# Nanobody design against a Pseudomonadota carrier domain-containing protein

Target sequence: MNANQISQIAASVLYLDDVSAIDTGKSLFKEYGMSSLDFVDFTYELKAAANKEFDPDQLWPINTMMNNPSFYAAGAWTDEGRAELVRLFDGHASVPTAPGAEELYALFSVGYVEHRLRAL

Starting nanobody (VHH): QVQLQESGGGLVQPGGSLRLSCAASGRTISRYDMGWFRQAPGKGREFVASISAIDGSTDYTDSVKGRFTISRDNAKNTMYLQMNNLKPEDTATYYCARFWPLSTRFTESNVAHWGQGTQVTVSS

Predicted starting complex, target first:
Amino acid sequence: MNANQISQIAASVLYLDDVSAIDTGKSLFKEYGMSSLDFVDFTYELKAAANKEFDPDQLWPINTMMNNPSFYAAGAWTDEGRAELVRLFDGHASVPTAPGAEELYALFSVGYVEHRLRAL
Amino acid sequence: QVQLQESGGGLVQPGGSLRLSCAASGRTISRYDMGWFRQAPGKGREFVASISAIDGSTDYTDSVKGRFTISRDNAKNTMYLQMNNLKPEDTATYYCARFWPLSTRFTESNVAHWGQGTQVTVSS
């Protein structure tokens, strides 16, 4: 799927009038206010349009990783966890040394989704 | 973006009650995981209560269970914290909060947006 197709789905799920309202470099969570319910709808539409099977946590695995003590412990990313974040965003964005939730959620753009769907 | 504005704070005697309000602008708050935190002077911000967007389930820190109730009125786009049987240790600035989507832990590190805060003072 290309960025334009992904942007059309995002605009529809977010109830925006026109796909031109979507900046493919801006976060759907942070800049466009995508909720948990919006994300579920978005994932459903992506699976149908891409003719692919994947779970929502494969599209955005951050919360699953934060629940894994090998990756996230005592309020901080472990060395192994950061390495997994770097792999997740490789080819799309650099990962700060000790990223907070806001910094990671800022990376969930249409560009990220296009990049991620190639790996799924 | 959702903007959050708290109100309803004030001075109250021990054993008294207050209801805090968090009015939101923008998208309907029923779509977001929301919560209340509080910060006493010289202390960190602590979790008080949360309400889930998905199923409306609530959670509370142990010290407020049975005394505080979180709720929301979707028609008014407003979240509430009913605080009963107030104690001096409840004295704090109270903040409403919207969490990042898909969070399974409602901690300060998972807050996407904070309100401005409203002061609650419990004093005899």

The site on this carrier domain-containing protein is mostly helical. It combines aromatic residues (Phe29, Phe39, Tyr105), a short loop (Gly33 to Ser35), polar residues (Ser36, Asn63, Asn67) and acidic ones (Asp38, Asp41, Glu102). The nanobody meets it mainly through CDR1 and CDR3. Numbering is sequential along each chain, with no antibody scheme.

All structures are computed rather than measured, and each outcome comes from comparing how the predicted interfaces score. Every round modifies the baseline, the best design so far.

## Round 1: p.Tyr32Arg

With p.Tyr32Arg in CDR1, the nanobody is predicted to bind far worse than the baseline. Both tyrosine and arginine hydrogen-bond to the backbone of target Gly33 and rest against Ser35, so the contacts do not explain the drop. Tyrosine stays.

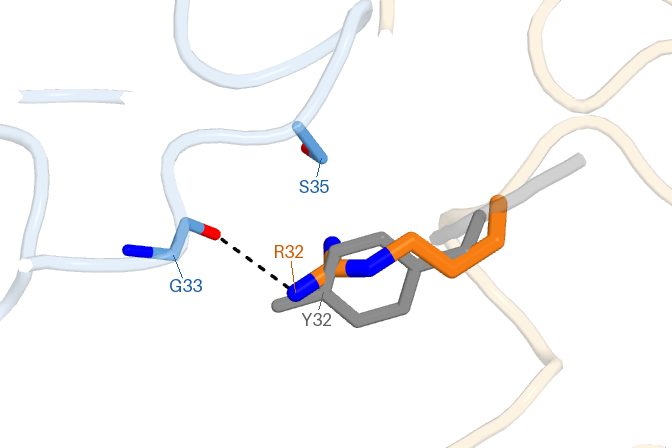
The p.Tyr32Arg change, with the old side chain gray, the new one orange, and target Gly33 and Ser35 blue. Each close-up shows one of several predicted models, with close polar atoms joined by dashes; the discussion ignores those that don't recur across predictions.

## Round 2: p.Trp100Arg/p.Leu102Phe

The CDR3 pair p.Trp100Arg/p.Leu102Phe ranks far lower and is dropped. Binder Trp100 lies against target Phe29, Lys30, Ala101, Glu102 and Tyr105; arginine keeps only Tyr105 and Glu102, the latter as a salt bridge. Binder Phe102 adds packing against target Phe29, Asn63 and Tyr105 but loses leucine's backbone hydrogen bond to Asn63, and binder Thr104 loses its bond to target Asn67. Neither change can be blamed alone.

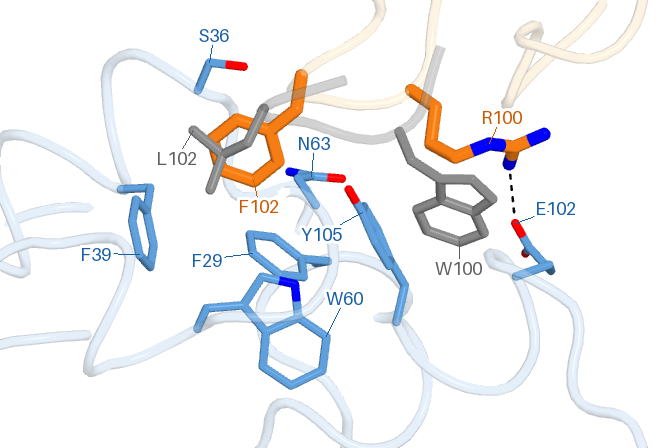
The p.Trp100Arg/p.Leu102Phe pair among target Phe29, Ser36, Phe39, Asn63, Glu102 and Tyr105.

## Round 3: p.Arg31Tyr/p.Trp100Tyr

Together, p.Arg31Tyr/p.Trp100Tyr come out far behind in the prediction. In CDR1, Tyr31 contacts target Ser35 and Asp38 but cannot replace arginine's salt bridge to Asp38. Binder Tyr100 retains tryptophan's partners except target Phe29. Either loss may matter, and the baseline stands.

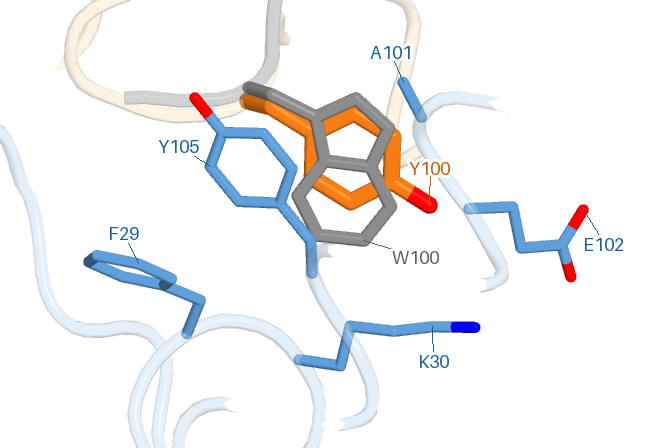
The p.Trp100Tyr change beside target Phe29, Lys30, Ala101, Glu102 and Tyr105.

## Round 4: p.Trp100Met

On its own, p.Trp100Met is predicted to be harmful and is not kept. Methionine still touches target Ala101, Glu102 and Tyr105 but misses Phe29 and Lys30, while binder Tyr32 gains packing against target Gly33. A thin, flexible chain probably cannot cover the surface that the broad indole ring does.

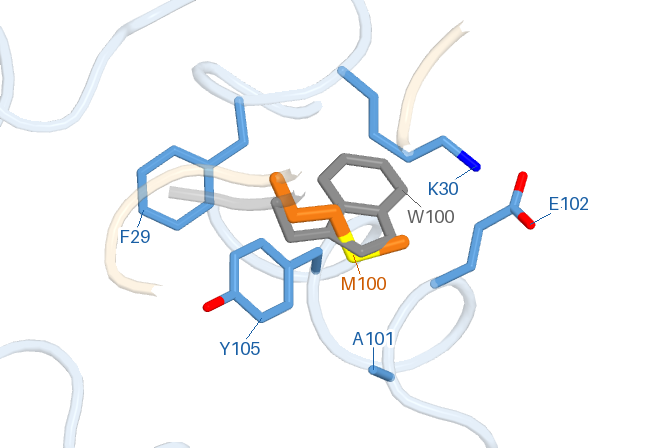
Target Phe29, Lys30, Ala101, Glu102 and Tyr105 around p.Trp100Met.

## Round 5: p.Arg105Lys

The CDR3 change p.Arg105Lys ranks about level with the baseline, which stays. Arginine grazes target Met66 and Asn67, lysine only Asn67, and binder Trp100 slips off target Ala101. Preserving the charge at such a light contact seems to disturb little.

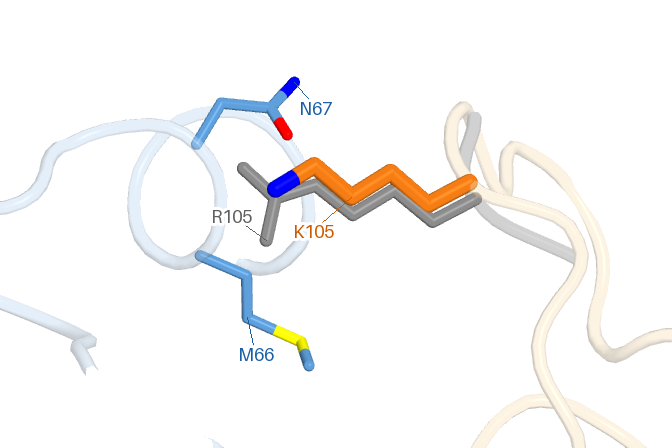
The p.Arg105Lys change near target Met66 and Asn67.

## Round 6: p.Leu102Gly

Removing a side chain with p.Leu102Gly is predicted to be harmless, though it is not adopted. Leucine sits against target Ser36 and Phe39, its backbone bonding to Ser36 and Asn63; glycine merely brushes Phe39 and Asn63. Binder Pro101 trades target Tyr105 for Phe39, and binder Trp100 loses target Ala101. New backbone hydrogen bonds from binder Arg31 to target Ser36 and Leu37 may compensate.

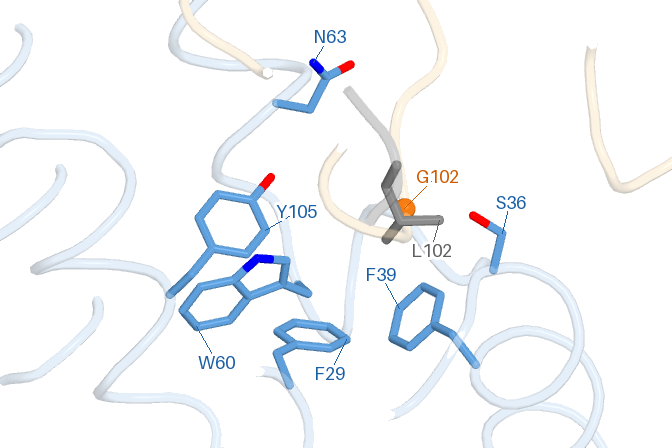
The p.Leu102Gly change amid target Phe29, Ser36, Phe39, Trp60, Asn63 and Tyr105.

## Round 7: p.Trp100Leu

The p.Trp100Leu variant is inferior by the score and is set aside. Like methionine, leucine holds target Ala101, Glu102 and Tyr105 while losing Phe29 and Lys30. Hydrophobicity alone appears insufficient without tryptophan's reach.

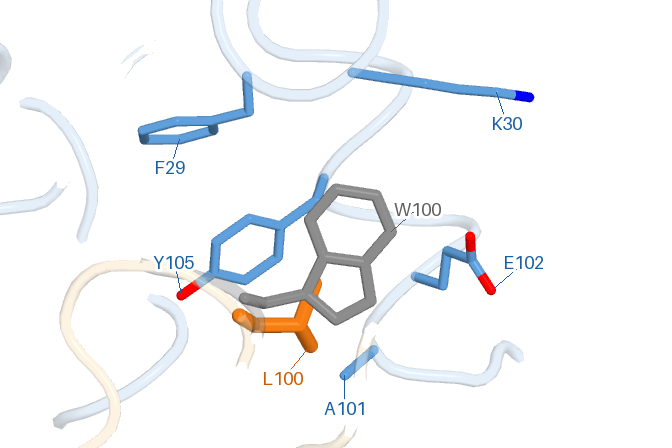
The p.Trp100Leu change with target Phe29, Lys30, Ala101, Glu102 and Tyr105.

## Round 8: p.Trp100Asp

With p.Trp100Asp, the design ranks far lower. The nanobody docks differently, and a hydrogen bond to target Ser36 replaces tryptophan's packing. A short, negative side chain plausibly suits neither the target's aromatic patch nor its Glu102. Tryptophan stays.

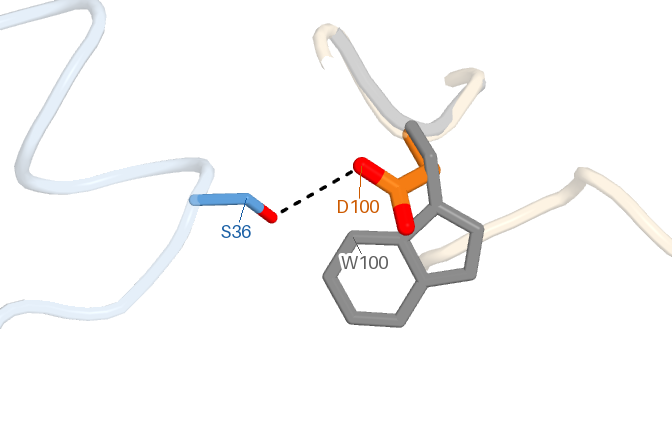
The p.Trp100Asp change near target Ser36, with the old binder laid onto the new pose.

## Round 9: p.Ser109Thr

In CDR3, p.Ser109Thr leaves the prediction essentially unchanged and is not carried forward. Serine skims target Tyr72 and Ala101, threonine only Ala101, and binder Trp100 loses its contact with that alanine. This marginal position apparently tolerates an extra methyl group.

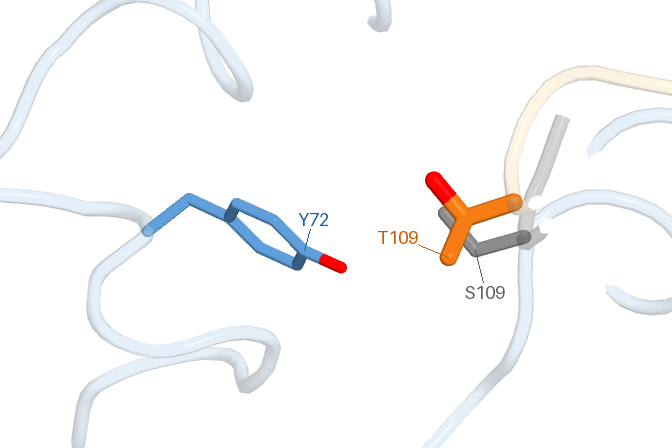
The p.Ser109Thr change beside target Tyr72.

## Round 10: p.Ser103Thr

The CDR3 change p.Ser103Thr comes out ahead in the prediction and joins the baseline. Both residues only lightly touch target Asn63 and Tyr105, and binder Trp100 loses target Ala101, so the contacts do not account for the gain. Threonine's branched side chain might steady the loop.

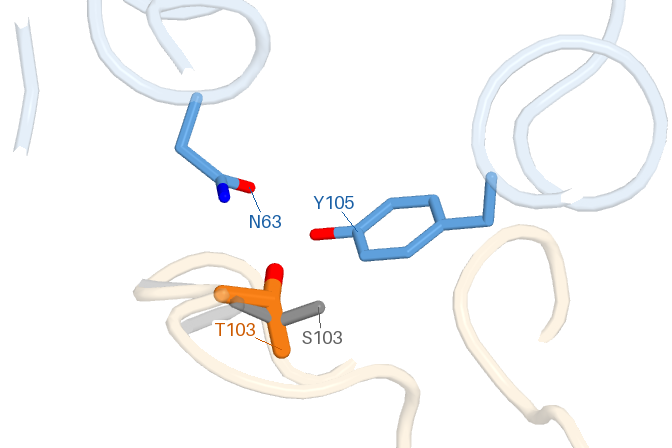
Target Asn63 and Tyr105 next to p.Ser103Thr.

## Round 11: p.Pro101Asn

With p.Pro101Asn in CDR3, the nanobody is predicted to bind far worse, so proline stays. Proline nestles against target Phe29, Ser35, Ser36 and Tyr105. Asparagine gives up the Tyr105 packing, keeps the backbone bond to it, and adds hydrogen bonds to target Met34 and Ser36. Binder Arg31 and Thr103 also gain hydrogen bonds, while binder Leu102 loses packing against target Ser36. Extra polar contacts seemingly cannot replace a rigid, nonpolar ring.

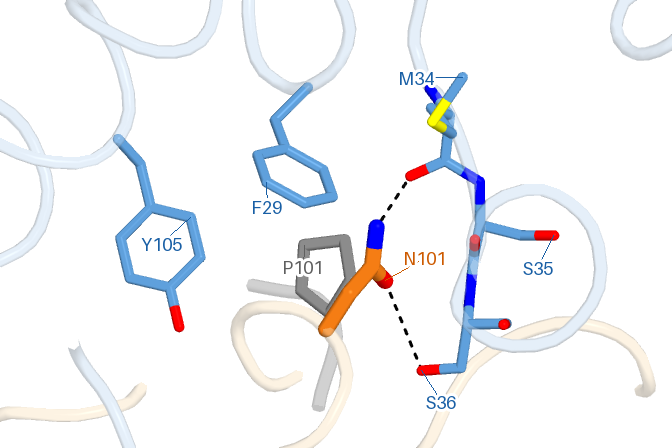
The p.Pro101Asn change among target Phe29, Met34, Ser35, Ser36 and Tyr105.

## Round 12: p.Ser109Ile

The p.Ser109Ile variant ranks lower and is dropped. Serine only grazes target Ala101, whereas isoleucine leans on target Tyr72. That added contact does not explain the decline, though the loop may accommodate a bulky residue poorly here.

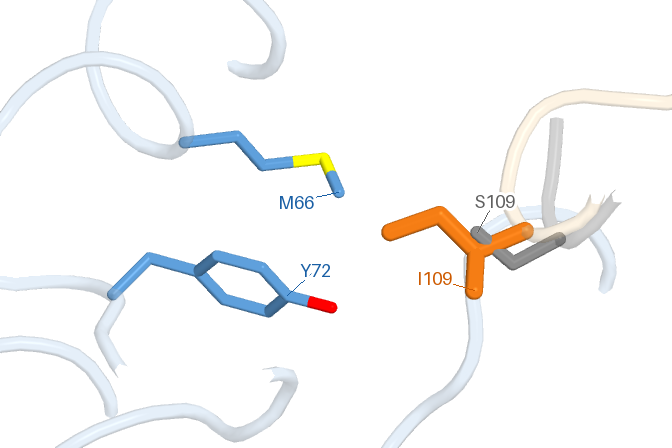
The p.Ser109Ile change near target Met66 and Tyr72.

## Round 13: p.Leu102Met

By the score, p.Leu102Met is superior, and it joins Thr103 in the baseline. Methionine preserves leucine's contacts with target Ser36, Phe39 and Asn63 and extends to Val40. Binder Tyr32 also settles against target Gly33. The longer, unbranched chain probably fits this nonpolar patch more fully.

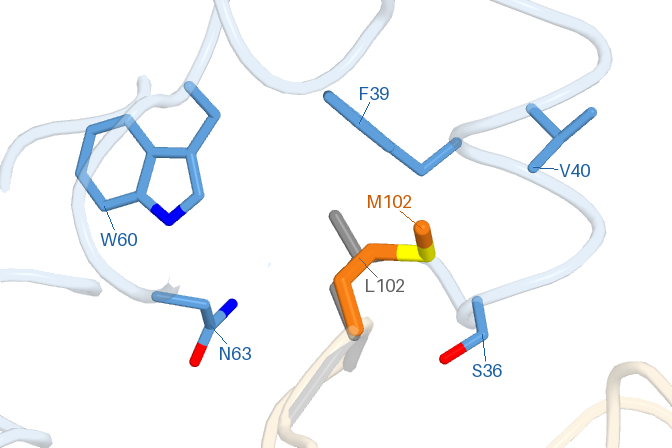
Target Ser36, Phe39, Val40, Trp60 and Asn63 around p.Leu102Met.

## Round 14: p.Ala53Gly/p.Ser109Gly

The pair p.Ala53Gly/p.Ser109Gly is predicted to be helpful, and both changes enter the baseline. In CDR2, alanine brushes target Ser36 and Leu37, glycine only Leu37; binder position 109 still just skims target Ala101. Elsewhere, binder Arg27 gains a hydrogen bond to the backbone of target Tyr32, and binder Trp100 regains target Ala101. Smaller residues may let the loops settle, but neither change is tested alone.

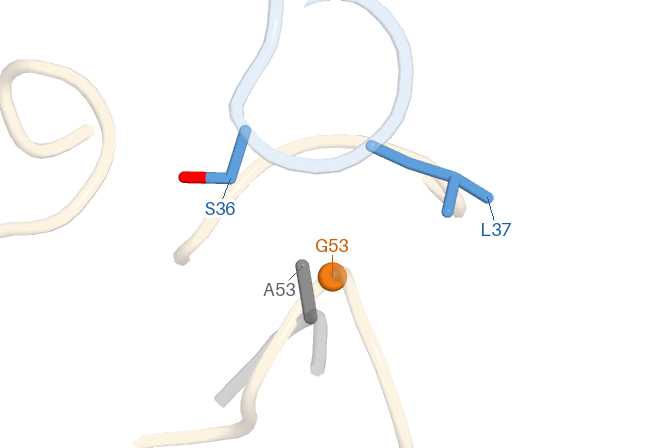
The p.Ala53Gly change beside target Ser36 and Leu37.

## Round 15: p.Met102Asn

The p.Met102Asn variant falls far behind in the prediction and is discarded. Asparagine hydrogen-bonds to target Asp57 and the Trp60 backbone and keeps Phe39 and Asn63, but loses Ser36 and Val40. Binder Arg105 shifts from target Met66 and Tyr72 to Asn67, and binder Trp100 leaves target Ala101. Since glycine is tolerated here, the cost may lie more in burying a polar amide than in lost packing.

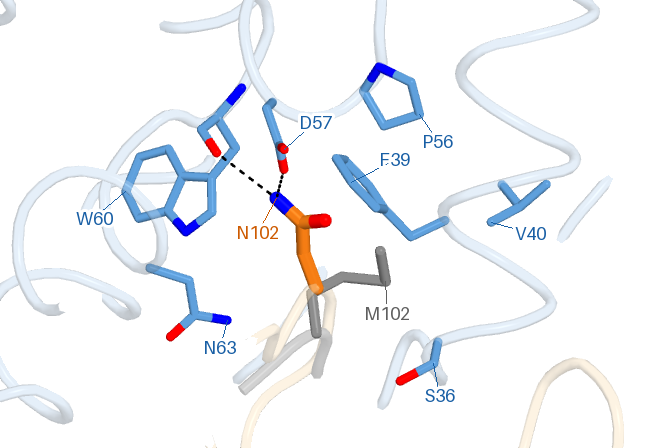
The p.Met102Asn change amid target Ser36, Phe39, Val40, Asp57, Trp60 and Asn63.

## Combined design: p.Ala53Gly/p.Leu102Met/p.Ser103Thr/p.Ser109Gly

The round 14 design is the best overall. It is predicted to bind far better than the start, and its interface is modelled with confidence.

Final sequence: QVQLQESGGGLVQPGGSLRLSCAASGRTISRYDMGWFRQAPGKGREFVASISGIDGSTDYTDSVKGRFTISRDNAKNTMYLQMNNLKPEDTATYYCARFWPMTTRFTEGNVAHWGQGTQVTVSS

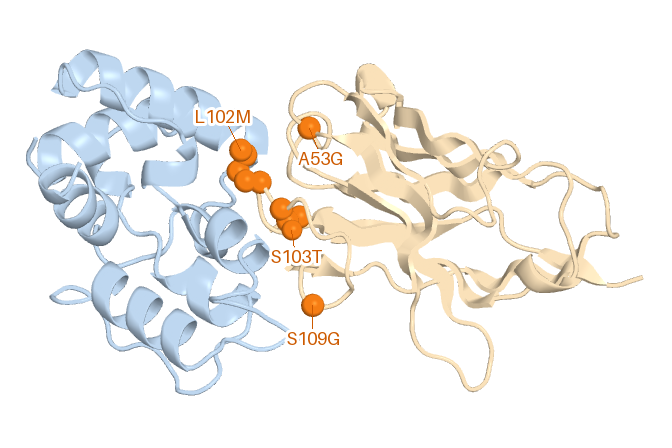
The whole final complex, with the target pale blue, the binder pale orange and side chains that differ from the start as orange spheres.

## What this target wants from a binder

The predictions favor a nonpolar CDR3 core against target Phe29, Phe39 and Tyr105. That means broad tryptophan at binder position 100, where every replacement loses target Phe29; rigid proline at 101; and methionine at 102, reaching target Val40, although leucine and glycine are workable. They also favor binder Thr103 and, as a pair, glycines at 53 and 109.

In CDR1, the favored design keeps Tyr32 against the target's Gly33 loop and Arg31 in salt bridges with target Asp38 and Asp41, though the arginine's contribution is never isolated.

The predictions disfavor smaller or acidic residues at binder position 100, asparagine at 101 or 102, arginine at 32 and isoleucine at 109. In the core, new hydrogen bonds appear to be a poor trade for well-fitted nonpolar side chains.